Designing a minibinder against cysteine-rich KTR

Our target is cysteine-rich KTR from Lachnoanaerobaculum.

Target sequence: MERKEENKIYSMPLLKNIGLQAVGKKGWKLTQCPVCGCKCFETPQARVLRDLKYVGMCTECMLRKRFCNKGVSNAN

Starting binder: DDEEEIEVLAAQLAQALDVLAISGGNDPDARRELREIIRKIRKIFRRNKKKRKKFRKRIKKIMRKTNGTTDEEVDKILEKFLGI

Predicted structure:
């Protein structure tokens, strides 16, 4: 867990969070998260990472994968 | 590799800032992601004190390329979030 080769992932902003105003933004492509299927955007910044062979997913899935359960107050 | 990781984090930083600007700060995932990106960049800078200038140049290159952000704007961002 200390060092993860899976850090070759990147995030795509979620439509539900950022809103429809991003639909017409230059360079932003509406797509679906390959993990959860939610609508998200491939941005010019995300394409830099895709060109480096990183694997994309929506921001929510990326945060879960990398930072899961941080701040859980009741872990039992 | 810290050099590749800095490029990745620079692109992610640029995206997170762009998302927050569009959403008016109303994207909690982007705020959480920004916080973690900053933390990771800070760690890399701490463990690579001799390469800080090189890493700043790399961040500037990426942010200029993807966002059109000037070198001065990047310096303000790094000062604001990293204190450098």
């Amino acid at each position: 867990m200390e060092r993860k080769e899976e850090n070759k992932i990147y995030s795509m902003p979620l439509l539900k969070n950022i809103g429809l105003q991003a639909v017409g933004k230059k360079g932003w492509k509406l797509t679906q998260c390959p993990v959860c299927g939610c609508k998200c955007f491939e941005t010019p910044q995300a394409r830099v990472l895709r060109d480096l062979k990183y694997v994309g997913m929506c921001t929510e899935c990326m945060l879960r994968k990398r930072f899961c359960n941080k701040g859980v107050s009741n872990a039992n | 590799d810290d050099e590749e990781e800095i490029e990745v984090l620079a692109a992610q930083l640029a995206q997170a800032l762009d998302v927050l600007a569009i959403s008016g700060g109303n994207d909690p995932d982007a705020r959480r992601e920004l916080r973690e990106i900053i933390r990771k960049i800070r760690k890399i800078f701490r463990r690579n004190k001799k390469k800080r200038k090189k890493f700043r140049k790399r961040i500037k290159k990426i942010m200029r390329k993807t966002n059109g952000t000037t070198d001065e704007e990047v310096d303000k961002i790094l000062e604001k979030f990293l204190g450098i």

Every structure and every effect on binding here is computed from a predicted interface, and none is measured.

We begin with D1S, at the tip of the binder, where Asp1 has no lasting contact with the target. Predicted affinity stands about level with that of the starting design, our baseline. Ser1 makes no steady contact either, and we leave it behind.

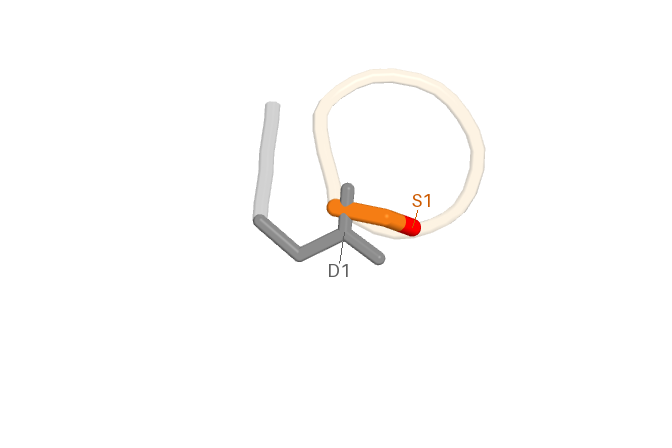
D1S, with no target residue near enough to draw; in close-ups the old side chain is gray, the new one orange and target residues blue. Dashes in these pictures mark polar contacts in a single prediction; the description keeps to bonds found in a majority of the models.

Now take E4K+A11H+D29A. The binder's Glu4 hydrogen-bonds to target Tyr54, Ala11 rests on target Val48 and Leu49, and Asp29 lies against target Thr59 and Leu63. The computed verdict is a large loss. No reliable binding arrangement emerges, so we cannot tell which replacement is responsible.

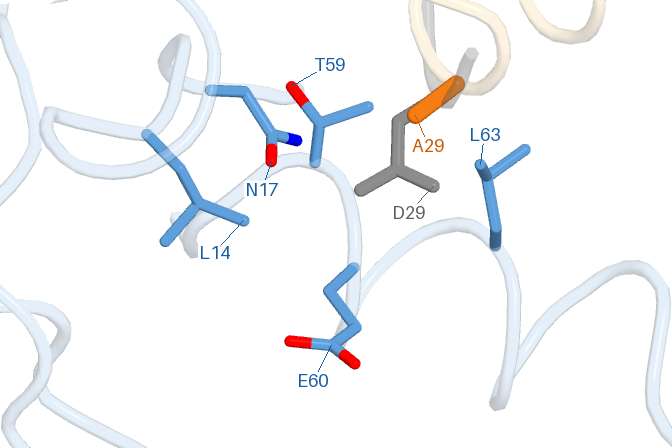
D29A, overlaid on the earlier pose, with target Asn17, Thr59, Glu60 and Leu63.

A11R changes only that alanine facing target Val48 and Leu49. It is predicted to make binding far worse, again with no convincing placement. A long, charged side chain probably cannot fit this close, nonpolar spot, and crowding here could explain the histidine mutant too.

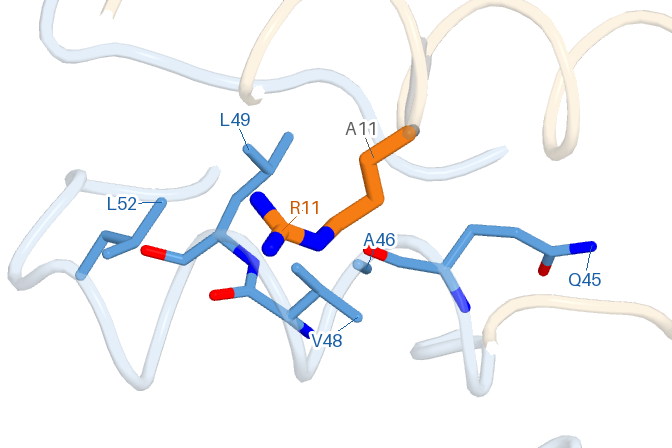
A11R, overlaid on the earlier pose, with target Gln45, Val48, Leu49 and Leu52.

K40E reverses a charge on the binder's second helix, where Lys40 sits near the positive Arg66 of the target. This mutant is expected to stick better than the baseline. Glu40 settles against target Phe67, and the likely benefit is relief from repulsion by Arg66. We carry K40E forward.

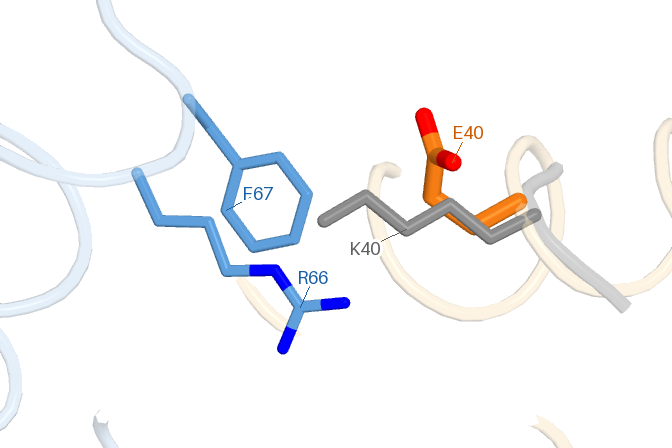
K40E with target Arg66 and Phe67.

Consider L9T+R32F+E33F. The binder's Leu9 grazes target Arg66, Arg32 leans on target Leu63, and Glu33 hydrogen-bonds to target Ser11 while touching Thr59 and Met62. Modelled affinity falls far below the baseline's. The binder shifts, none of the new residues holds a contact, and its Gln15 loses target Ser11 and Pro13. Phenylalanine cannot replace the glutamate's hydrogen bond, which may be part of the trouble.

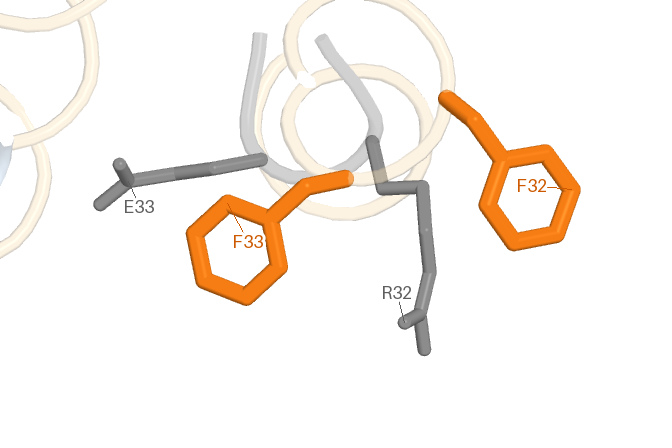
R32F and E33F, with the old binder overlaid on the new pose and no target residue near enough to draw.

In D18N+D27T, two binder aspartates lose their charge. Asp18 hydrogen-bonds to target Gln45, and Asp27 to target Asn17. The computed verdict is neutral. Asn18 lies against target Trp28 and Thr27 still touches Asn17, while binder Ala14 and Thr66 pick up contacts with Gln45. These may offset the lost hydrogen bonds. The baseline stays.

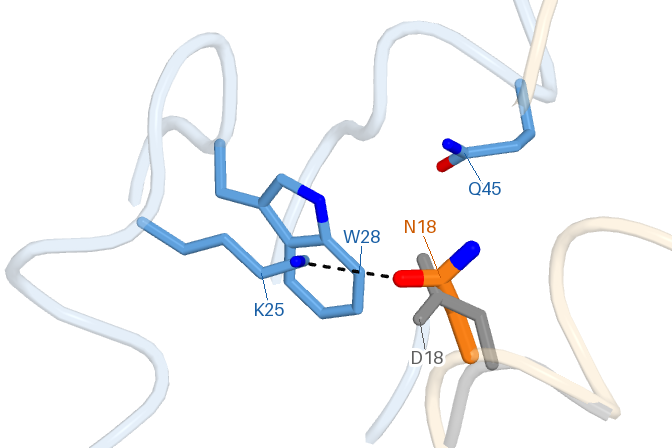
D18N with target Lys25, Trp28 and Gln45.

Next comes A14V+D18R+E33D. The binder's Ala14 brushes target Gln45, Asp18 bonds to it, and Glu33 reaches target Ser11, Thr59 and Met62. The prediction is much weaker binding. Val14 presses on Gln45, Arg18 makes only glancing contact, and the shorter Asp33 keeps Ser11 but loses the other two. Binder Asn67 also gives up its hydrogen bond to Gln45. A positive charge near target Lys25 is one suspect among several.

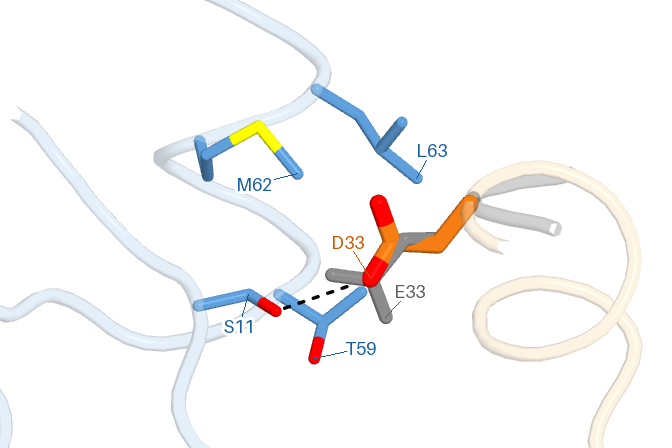
E33D with target Ser11, Thr59, Met62 and Leu63.

E4R+E7I+L17V stays within the binder's first helix. Glu4 bonds to target Tyr54, Glu7 skims target Leu52, and Leu17 has no regular partner. This mutant should stick about as well as the baseline, by prediction. Arg4 ends up near the like-charged target Lys8, Ile7 just reaches target Val48, and Val17 remains out of contact. Small effects may be cancelling, and we keep none of these.

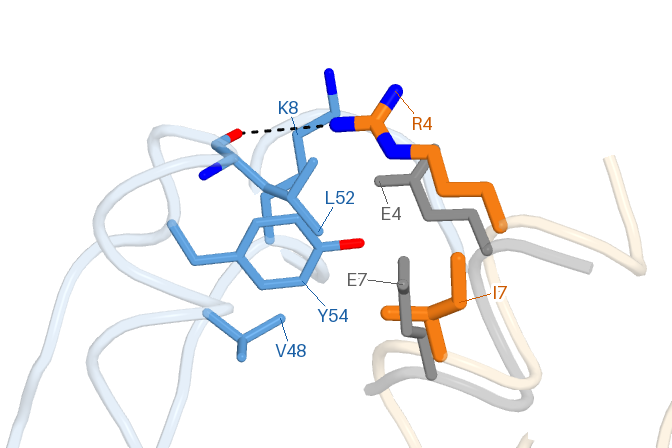
E4R and E7I with target Lys8, Val48, Leu52 and Tyr54.

On the same helix we try E4L+E5Q+Q15W+V19Q. Glu4 has its bond to target Tyr54, and Glu5 a salt bridge to target Arg66. Gln15 hydrogen-bonds to target Ser11 and Thr43, and Val19 covers target Pro13 and Ile18. Predicted affinity drops far below the baseline's, and no dependable complex forms. A bulky tryptophan in the polar niche of Gln15 is a plausible cause, though nothing isolates it.

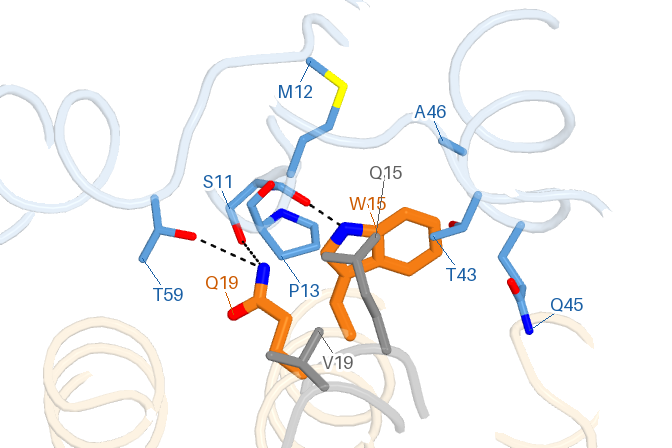
Q15W and V19Q with target Ser11, Pro13, Thr43 and Gln45.

Now for E7I+Q15N+I22L. The binder's Glu7 is at the edge of target Leu52, Gln15 bonds to target Ser11 and Thr43, and Ile22 nestles among target Ile18, Gln21, Lys25 and Trp28. The computed verdict is a gain. Ile7 packs against target Val48, Asn15 keeps the Thr43 bond but not those to Ser11, and Leu22 adds target Ala22 to the old contacts. Better nonpolar packing may be the reason, although E7I was also in a neutral mutant. All three join the baseline.

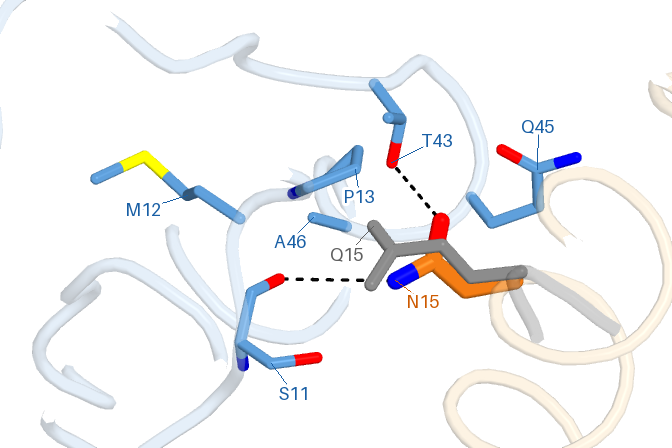
Q15N with target Ser11, Pro13, Thr43 and Gln45.

V8L+A11V+D29E enlarges three binder side chains. Val8 touches target Leu49 and Tyr54, Ala11 touches Leu49, and Asp29 bonds to target Asn17 beside Thr59 and Leu63. The change is predicted to weaken binding. Those contacts survive and Val11 adds target Gln45, but Glu29 approaches the negative target Glu60. Binder Asp18 loses a salt bridge to target Lys25, and binder Asn67 its bond to Gln45. Perhaps the extra bulk disturbs these polar links.

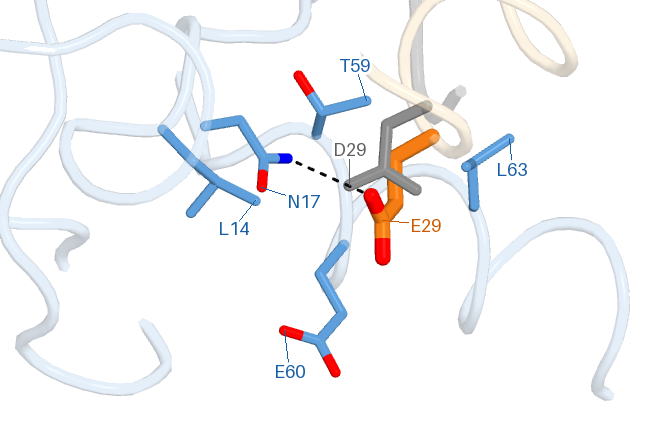
D29E with target Asn17, Thr59, Glu60 and Leu63.

We turn to D18E+V19A+K43R. The binder's Asp18 pairs with target Lys25 and Gln45, Val19 sits on target Pro13, and Lys43 has no steady partner. This mutant is expected to hold the target better than the baseline does. Glu18 keeps the salt bridge and packs along Lys25 and Trp28, Ala19 still meets Pro13, and Arg43 stays free. Binder Asn15 also gains a bond to target Ser11. The longer acid may simply reach better, and we adopt the whole set.

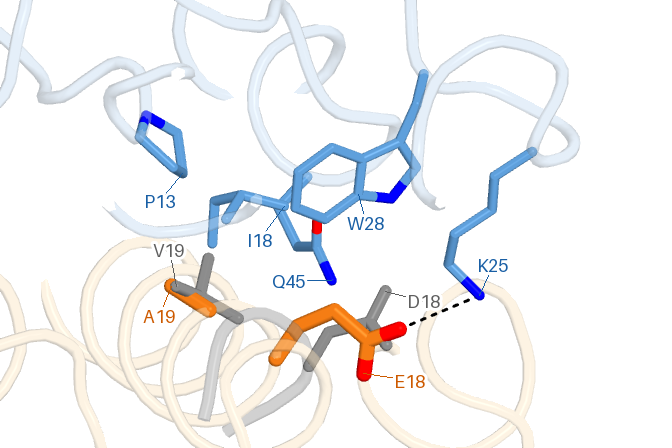
D18E and V19A with target Pro13, Ile18, Lys25, Trp28 and Gln45.

In A14L+E18K+R32Y, we replace the binder's Ala14 on target Gln45, Glu18 on target Lys25 and Trp28, and Arg32 on target Leu63. Modelled affinity stands far below the baseline's. Leu14 and Tyr32 keep their partners, but Lys18 loses the salt bridge and hardly meets Trp28. Hydrogen bonds from binder Asn15 and Asn67 go too. As with arginine, repulsion from Lys25 seems likely, but both mutants also enlarged Ala14.

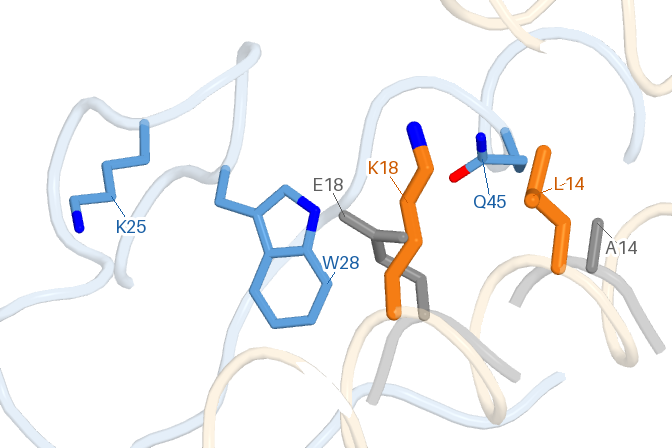
E18K and A14L with target Lys25, Trp28 and Gln45.

Take E4R+E36Y. The binder's Glu4 now forms a salt bridge with target Lys8 and touches Leu52, while Glu36 rests on target Phe67. The computed verdict is a loss. Arg4 faces Lys8 with a like charge. Tyr36 hydrogen-bonds to target Arg66, but binder Glu40 loses a salt bridge to that arginine, and binder Asn67 lets go of target Gln45. Since E4R was tolerated in other company, the tyrosine may share the blame.

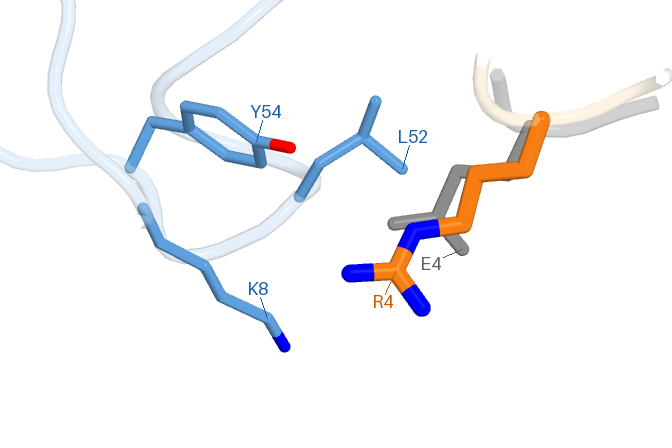
E4R with target Lys8, Leu52 and Tyr54.

Then there is D1S+Q12M+E36M+F81Y. The binder's Gln12 only brushes target Ile9, Leu49 and Arg66, Glu36 lies on target Phe67, and Asp1 and Phe81 have no steady contacts. Binding is predicted to improve. Met12 packs against target Tyr54 and Met36 against Arg66 and Phe67, while Ser1 and Tyr81 remain unengaged. The flexible, nonpolar methionines are the likeliest contributors, and all four replacements go forward.

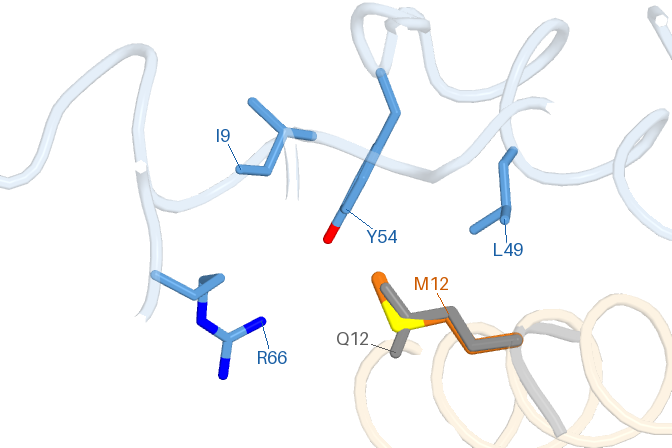
Q12M with target Ile9, Leu49, Tyr54 and Arg66.

I44F+K54R changes the binder's second and third helices, at residues that make no lasting contact with the target. This mutant is expected to stick better than the baseline. Neither new side chain engages the target. Binder Glu4 trades target Tyr54 for Leu52, and binder Met36 loses target Phe67, so the contacts do not explain the gain. We keep both replacements.

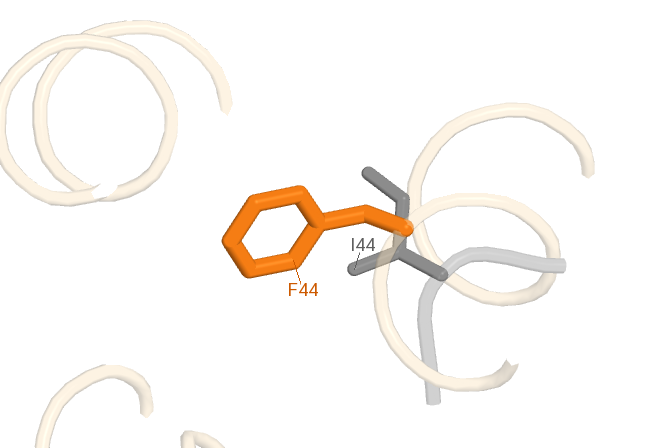
I44F, with no target residue near enough to draw.

That gives us the best design of the run, predicted to bind far better than the start, with a confidently modelled interface. It carries D1S+E7I+Q12M+Q15N+D18E+V19A+I22L+E36M+K40E+K43R+I44F+K54R+F81Y.

Final binder: SDEEEIIVLAAMLANALEALALSGGNDPDARRELRMIIREIRRFFRRNKKKRKRFRKRIKKIMRKTNGTTDEEVDKILEKYLGI

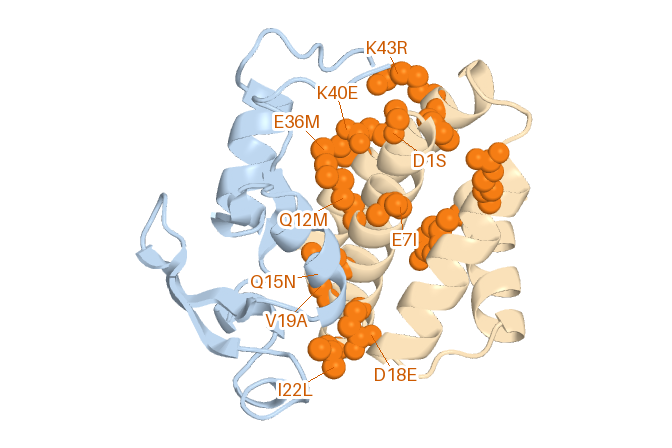
The final complex, with the target pale blue, the binder pale orange and side chains that differ from the start as orange spheres.

So what does this target want? The predictions favor a first helix with nonpolar residues at binder positions 7, 8 and 12, facing target Val48, Leu49 and Tyr54, and small alanines at 11 and 14. Further along, they favor Asn15 for hydrogen bonds to target Ser11 and Thr43, Glu18 beside target Lys25, and Leu22 against target Trp28. On the second helix, they favor Glu33 reaching target Ser11, with Met36 and an acid at 40 meeting target Arg66. The hydrogen bond from binder Asn67 to target Gln45 looks worth protecting, since every mutant seen to lose it fares worse.

The predictions argue against bulk at binder positions 11, 14 and 15, aromatic rings at 32 and 33, and positive charge at 18 or 40. The clearest evidence is at 11 and 40, where single replacements isolate the effect. The rest is inferred from changes made together.